The target is an N-acetyltransferase from Gammaproteobacteria, or possibly one domain of it.

Target sequence: MSSYTLRFVTFDEIYLAKSWGWLNDVEIKKLTNTPDFTQMQQRAFFDSLPRDDYKVWGMECNDFPIGVVGLKKITSSSAEYFGYIGEKNYWGKGLFTSILDFIRLEAKRLDINLIYLNVCSDNQRAIRAYQREGFIVSTQRDDLIEMTMRVA

The site centers on a helix of the target and the loop that follows it, with some neighboring strands. The binder is a helical miniprotein of 90 residues.

Starting binder: SWARAIEFAGEVLAEELKDEPGAKEIVEEFARRAAKRLREFGLNTAEEAEKVVKAVVKELMEEYEEDPDIMKYLKIVYKVFMSDVKFEPA

Here is the predicted structure of the unmutated complex.
Amino acid sequence: MSSYTLRFVTFDEIYLAKSWGWLNDVEIKKLTNTPDFTQMQQRAFFDSLPRDDYKVWGMECNDFPIGVVGLKKITSSSAEYFGYIGEKNYWGKGLFTSILDFIRLEAKRLDINLIYLNVCSDNQRAIRAYQREGFIVSTQRDDLIEMTMRVA
Amino acid sequence: SWARAIEFAGEVLAEELKDEPGAKEIVEEFARRAAKRLREFGLNTAEEAEKVVKAVVKELMEEYEEDPDIMKYLKIVYKVFMSDVKFEPA
Repeated sequence: MSSYTLRFVTFDEIYLAKSWGWLNDVEIKKLTNTPDFTQMQQRAFFDSLPRDDYKVWGMECNDFPIGVVGLKKITSSSAEYFGYIGEKNYWGKGLFTSILDFIRLEAKRLDINLIYLNVCSDNQRAIRAYQREGFIVSTQRDDLIEMTMRVA
Repeated sequence: SWARAIEFAGEVLAEELKDEPGAKEIVEEFARRAAKRLREFGLNTAEEAEKVVKAVVKELMEEYEEDPDIMKYLKIVYKVFMSDVKFEPA
């Protein structure tokens, strides 16, 4: 069985271009609750980096770009996790532990102690994966579930 | 940085409005003031950028309140740049 090794790299022009395609995929857009957006908005977002309130990385698997992960709404104590695997053939490969290990380390470097996320209530696969990693459900509102995890 | 993002978005919007008398100049002045303020005060969060966009548009609207064409362009500037600073990709 093949080993899946993740690297977390700078979110650069390659990932900007890839993320356009990934986040305009109907299934991924729905699962990530991504609103319609323009190329101008995406360019402004990219040009705004680096920022103190938003950190984002590209994810490589075996030297191939597969997705995006990050922390947004970063404060002195908390941040919101976001992420997706854009390359669908890498879904269901058990990558969540490695992704969240990276995020927990980044949270410690930022001196925050609470990570939260919002996930579509019908995305049961992601919810179960987050629960296995230590997230607990805190709130449910319509189509979204908020989950939280303490870090150190 | 948001200062860099505002400068580039300002160049694009100024070019889009180049055939409107005075529009390019007011867009460029907005971008210059906003970027300068962000850099001078070391501001680089989305919340900080939003406040600077609002403040600079307000200042320019006060300076040009007697000019209905410039006021129209400043409303476009407000809409475009508020949309940009509020966008949070997943």

The target's helix presents Met40, Gln41, Ala44, Phe45, Asp47 and Ser48, and the loop runs from Leu49 to Asp53. Phe37, Tyr54, Lys72 and Lys73 lie nearby. All structures and binding effects here come from computation, and none has been measured. Each design is built on the best one so far, the current lead, and compared with it.

The first design is F87M/E88Q, in the binder's C-terminal tail. Phe87 packs on the target's Phe37, Gln41 and Phe45, and Glu88 forms a salt bridge with its Lys73. Predicted affinity after F87M/E88Q stands far below that of the starting binder. The model cannot place this variant with confidence. Giving up both an aromatic ring and a charge pair may loosen the tail, but the two effects can't be separated.

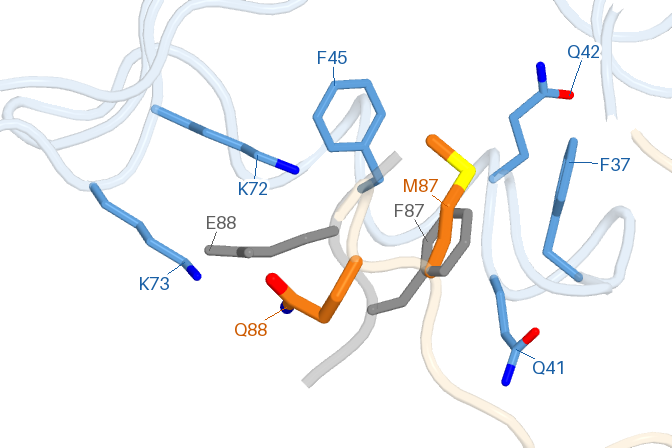
F87M/E88Q near the target's Phe37, Gln41, Phe45 and Lys73, with old side chains in gray, new ones in orange and target residues in blue. Here and below, any dashes link polar atoms that lie close in one sampled model; the text follows the consensus of the predictions, so the two can differ.

Next is S1D. The binder's Ser1 makes backbone hydrogen bonds with the target's Asp47, Ser48 and Leu49. The S1D variant is predicted to bind much worse, and no reliable pose emerges. A carboxylate here would sit near Asp47 and the backbone carbonyls at the end of the target's helix, so repulsion is a plausible cause.

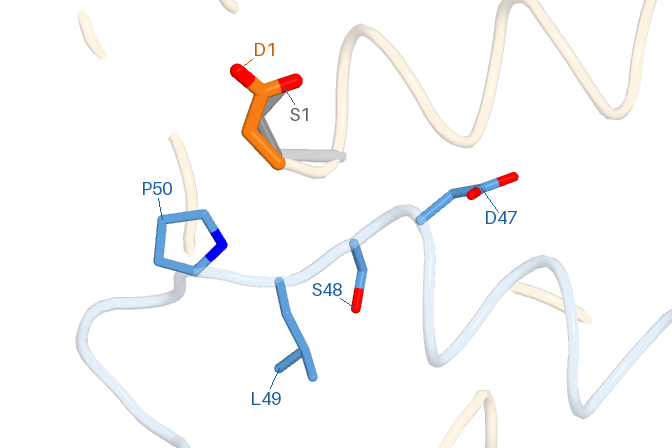
S1D laid onto the earlier design's pose, beside the target's Asp47, Ser48, Leu49 and Pro50.

V80I changes a residue in the binder's fourth helix that has no steady contact with the target. In the model, this variant performs better than the current lead. Ile80 has no steady contact either, and the binder's Pro89 stops packing on the target's Tyr54, so the contacts don't explain the gain. The extra methyl group might improve the binder's own packing. V80I is carried forward.

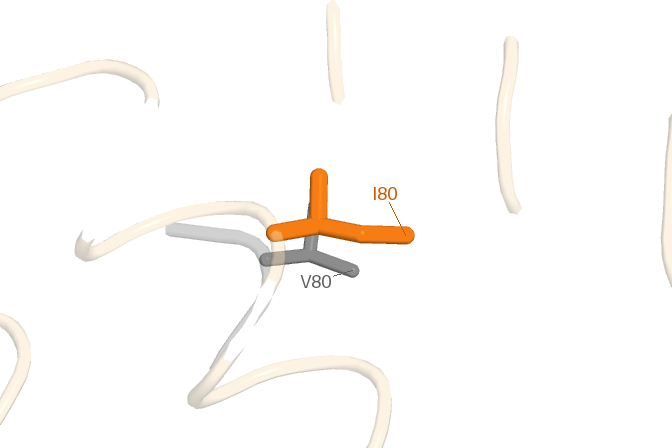
V80I, with no target residue close enough to be drawn.

A46K sits in the binder's third helix, where Ala46 hydrogen bonds through its backbone to the target's Asp53. With A46K, the binder is expected to hold the target far less firmly, and its placement becomes uncertain. Lysine might look like a partner for Asp53, but the target's Arg51 is also close, and a long positive side chain could crowd or repel it.

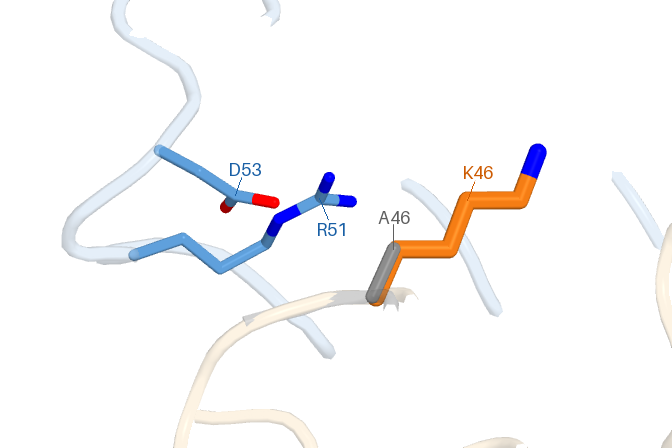
A46K laid onto the earlier design's pose, near the target's Arg51 and Asp53.

S1D now comes up on the lead carrying Ile80, again replacing the serine whose backbone bonds to the target's Asp47, Ser48 and Leu49. If we introduce it, what the model shows is much looser binding. There is again no trustworthy pose, which suggests that the difficulty is local and that Ile80 can't offset it.

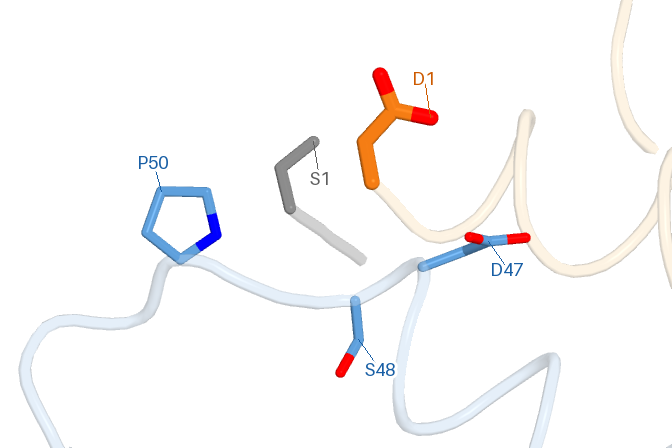
S1D beside the target's Asp47, Ser48 and Pro50.

The next design is A46S/K75Q. The binder's Ala46 has its backbone bond to the target's Asp53, while Lys75, in the fourth helix, has no steady target contact. Computed affinity after A46S/K75Q stands above that of the current lead. Ser46 keeps the backbone bond and adds a hydrogen bond to the target's Arg51, and Gln75 makes no steady contact. A small, neutral hydroxyl seems to suit a spot where lysine does not, though this pairing can't establish that serine is responsible. Both changes join the lead.

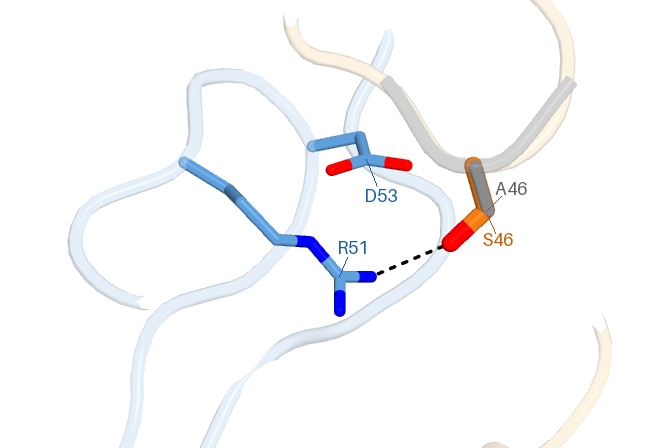
A46S with the target's Arg51 and Asp53.

S46A/I80V restores two starting residues while keeping Gln75. The binder's Ser46 bonds to the target's Arg51 and Asp53, and Ile80 has no steady contact. This variant is predicted to bind the target much worse. Ala46 retains the backbone bond to Asp53 but loses Arg51, and Val80 has no steady contact. So Gln75 can't sustain the gains alone, although the loss can't be divided between the two reversions.

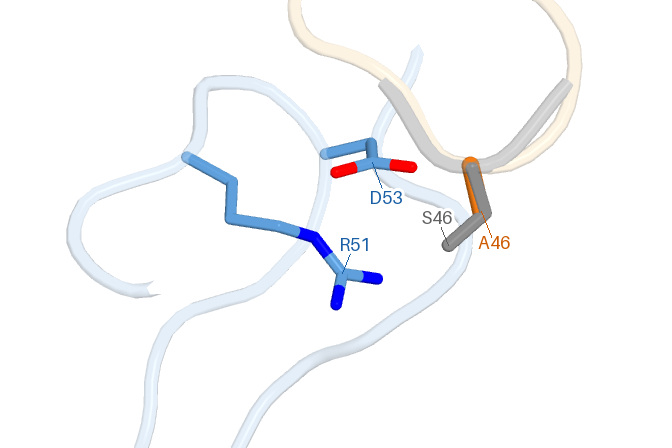
S46A with the target's Arg51 and Asp53.

S1L/A5I puts larger hydrophobic residues at the binder's N-terminal end. Ser1 has its backbone bonds, and Ala5, in the first helix, packs on the target's Ala44, Asp47 and Ser48. Against the target, the modelled variant performs far worse than the current lead, with no dependable pose. Ala5 lies close against the target's helix, so a branched side chain may push the two apart. Leucine could also disturb the backbone bonds at position 1, and either change might be enough.

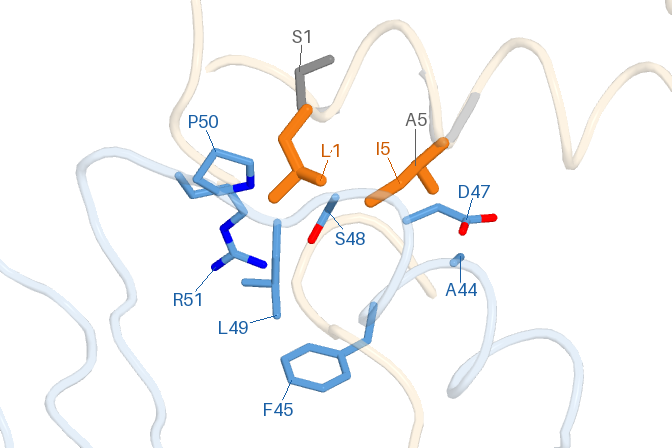
S1L/A5I laid onto the earlier design's pose, along the target's Ala44, Asp47, Ser48 and Leu49.

N44D changes a binder loop residue that hydrogen bonds to the backbone of the target's Pro50 and packs on its Arg51. With N44D, the binder is predicted to hold the target less firmly. Asp44 only grazes Pro50, Arg51 and Asp53, and the binder's Ser1 loses its bonds to Asp47 and Leu49. The likely reason is that asparagine's amide can donate a hydrogen bond to a backbone carbonyl, which a carboxylate of the same size cannot.

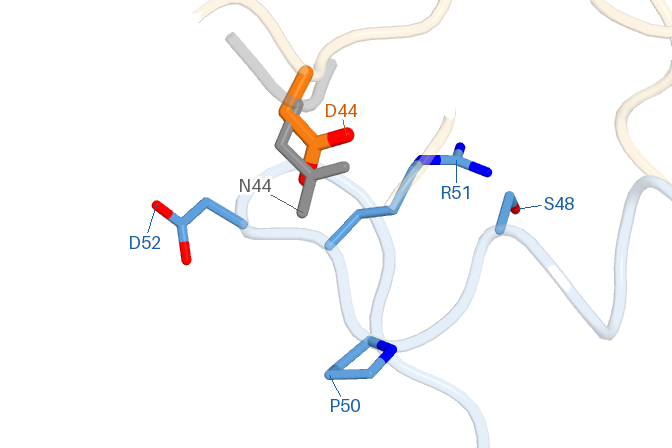
N44D near the target's Pro50, Arg51 and Asp52.

In F8R/D84S, the binder's Phe8 starts out just brushing the target's Asp47, and its Asp84 packs on the target's Ala44. If we introduce the pair, the prediction is tighter binding. Arg8 packs on Asp47 and forms a salt bridge with it, while Ser84 makes only slight contact with Gln41 and Ala44. The binder's Trp2 also reaches Ala44, and Ser83 now bonds to Gln41 through its backbone. Arginine is a natural partner for an aspartate, but removing the charge at binder position 84 may help too. Both changes are kept.

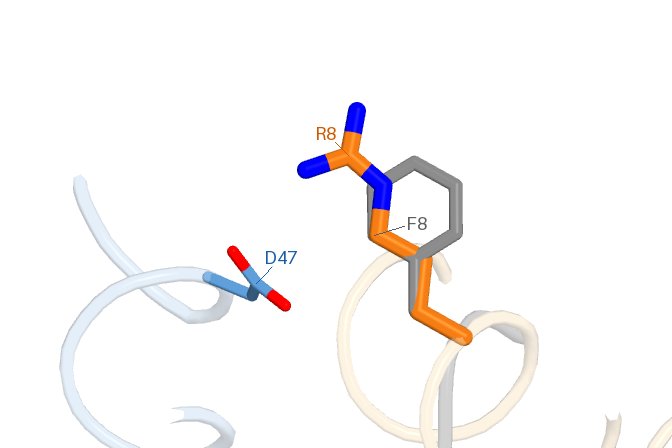
F8R beside the target's Asp47.

Then comes T45R/F87A. The binder's Thr45 packs on the target's Asp53, and Phe87 rests on its Phe37, Gln41 and Phe45. Predicted affinity after T45R/F87A stands about level with that of the current lead. Arg45 keeps the Asp53 contact and adds a hydrogen bond to the backbone of the target's Ile74, while Ala87 touches only Gln41. In the tail, Pro89 picks up Phe37 and Gln42 but loses its bond to Tyr54, and Glu88 loses its salt bridge to Lys73. Gains and losses may be cancelling, and the lead stays as it is.

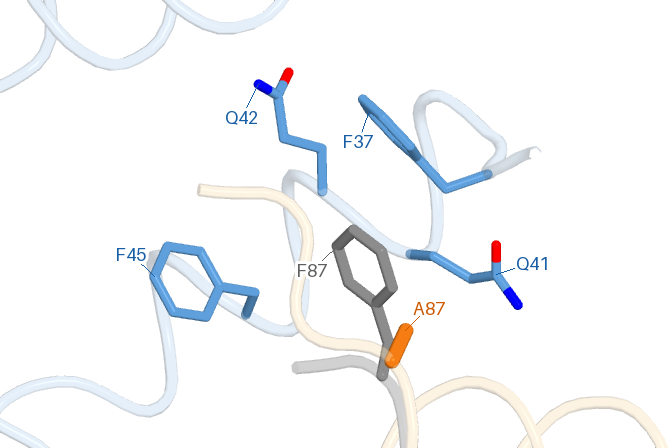
F87A near the target's Phe37, Gln41, Gln42 and Phe45.

W2I/N44Q changes two binder residues that both touch the target's Arg51. Trp2 also packs on the target's Ala44 and Ser48, and Asn44 bonds to the backbone of Pro50. The variant is expected to bind much worse. Ile2 reaches only Arg51, Gln44 shifts to backbone bonds with Asp52, and the binder's Ser46 and Ser83 lose their bonds to Arg51 and Gln41. Isoleucine probably can't cover the surface that the indole does, and glutamine may be too long to bond as asparagine does. Their shares of the loss are unknown.

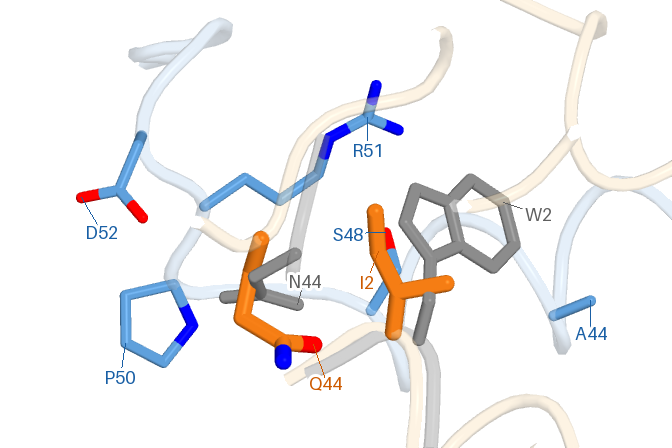
W2I/N44Q near the target's Ala44, Ser48, Pro50, Arg51 and Asp52.

S84L returns to the binder's fourth helix, where Ser84 lightly touches the target's Gln41 and Ala44. Against the target, this variant is computed to perform better than the current lead. Leu84 packs on Met40, Gln41 and Ala44, although the binder's Pro89 gives up packing on Tyr54. Leucine appears to fill a largely nonpolar patch that neither aspartate nor serine covers well. It goes into the lead.

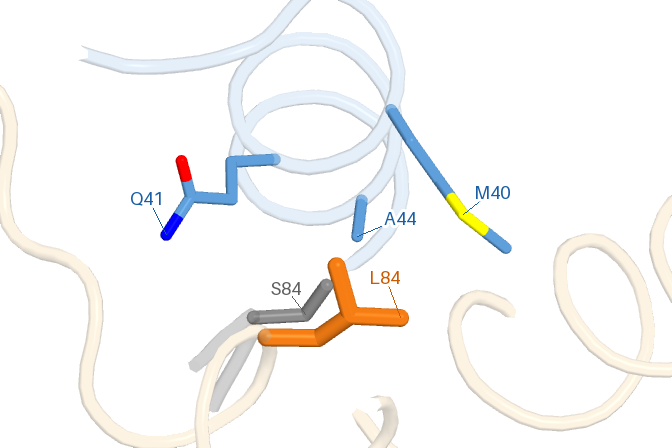
S84L with the target's Met40, Gln41 and Ala44.

L13N changes a residue in the binder's first helix that only skims the target's Met40. With L13N, the modelled binder holds the target about as firmly. Asn13 packs on Met40, but the binder's Ile80, which by now touches Met40, loses that contact, and Glu88 stops packing on Lys72. This looks like an even trade at the edge of the interface, and it isn't adopted.

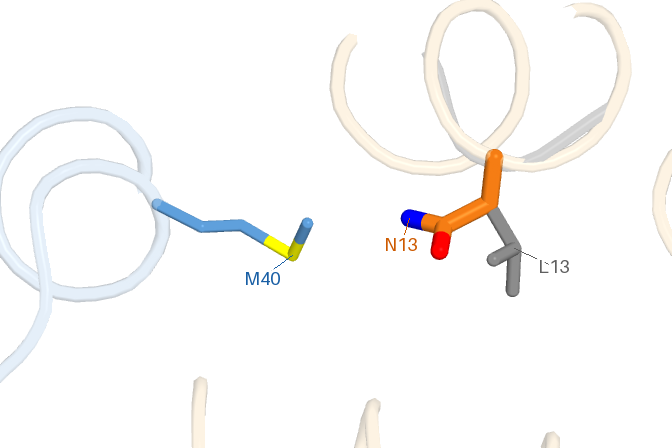
L13N beside the target's Met40.

A5K replaces the binder alanine that packs on the target's Ala44, Asp47 and Ser48. If we introduce A5K, what we see in the prediction is far looser binding, with no pose to rely on. The nearby Asp47 could in principle pair with lysine, but there seems to be no room. That would also fit the earlier design containing A5I.

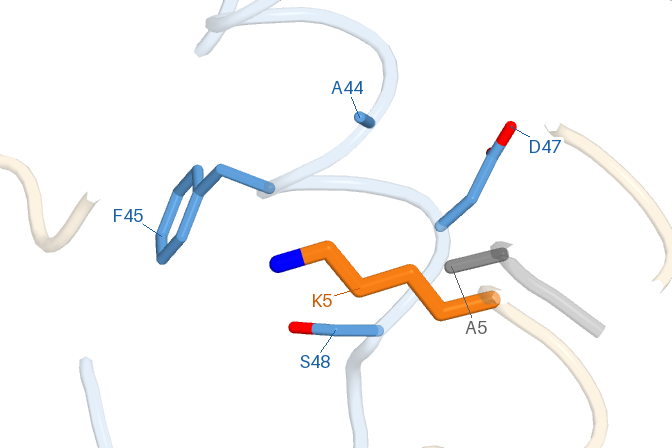
A5K by the target's Ala44, Phe45, Asp47 and Ser48.

F87L alters only the binder's Phe87, which sits on the target's Phe37, Gln41 and Phe45. Predicted affinity after F87L stands below that of the current lead. Leu87 keeps Phe37 and Gln41 and gains Pro35, but loses Phe45. The tail rearranges, with Glu88 leaving Lys72 and pairing with Arg51. A ring probably fits between the two target phenylalanines better than leucine does. It isn't indispensable, since the Ala87 design comes out level, perhaps with help from Arg45.

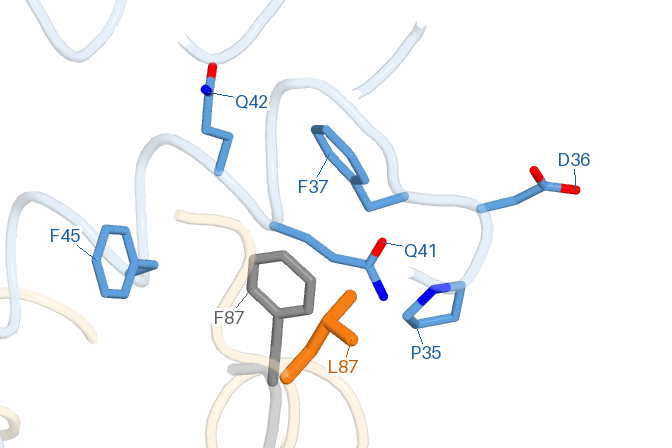
F87L near the target's Pro35, Phe37, Gln41 and Phe45.

R4Y is in the binder's first helix, where Arg4 makes only glancing contact with the target's Asp47 and Leu49. The R4Y variant is predicted to bind about as well. Tyr4 packs on Asp47, while the binder's Arg8 loses both its packing and its salt bridge there. The two positions seem to compete for the same aspartate, and the change isn't kept.

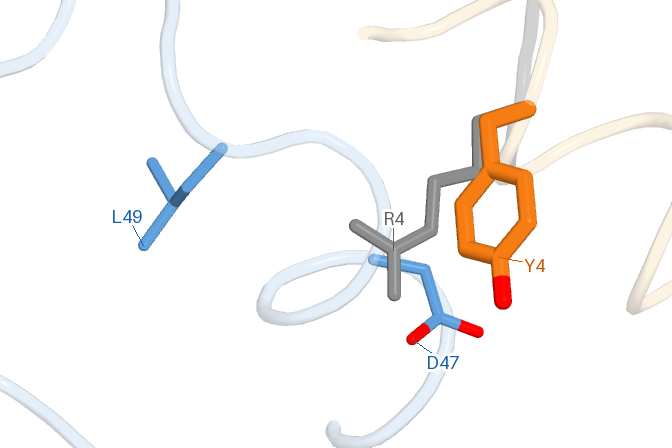
R4Y beside the target's Asp47 and Leu49.

The best design overall is F8R/A46S/K75Q/V80I/D84L relative to the start. It is predicted to bind far better than the starting binder, and its interface is modelled with confidence.

Final binder: SWARAIERAGEVLAEELKDEPGAKEIVEEFARRAAKRLREFGLNTSEEAEKVVKAVVKELMEEYEEDPDIMKYLQIVYKIFMSLVKFEPA

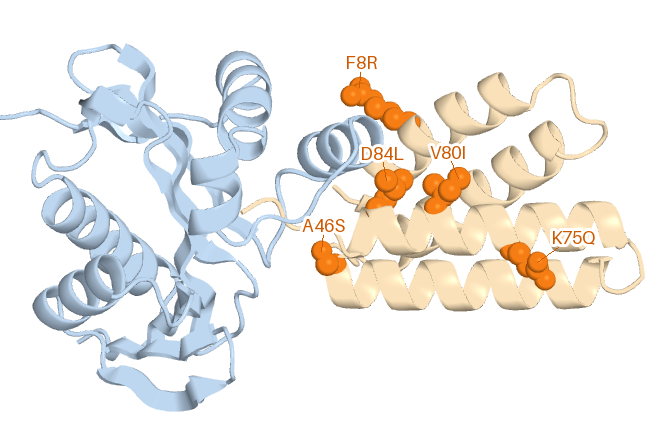
The whole final complex, with the target in pale blue, the binder in pale orange and the side chains that differ from the start as orange spheres.

Along the target's helix, the predictions favor a close fit from the binder's N-terminal end. That means serine at position 1 for its backbone bonds, a broad ring at 2 across Ala44, Ser48 and Arg51, and a small residue at 5. Arginine at 8 suits Asp47, though that salt bridge appears replaceable. Near Met40, they favor hydrophobic bulk, with leucine at 84 and isoleucine at 80.

Against the target's loop, they favor short, neutral hydrogen bonders: the binder's Asn44 for the Pro50 backbone, and Ser46 for Arg51 and Asp53. In the binder's tail, Phe87 is the preferred partner for the target's Phe37 and Phe45, and Glu88 pairs with Lys72 and Lys73. On these predictions, the things to avoid are aspartate at binder positions 1 and 44, bulk at 5 and lysine at 46, even where an opposite charge on the target looks within reach.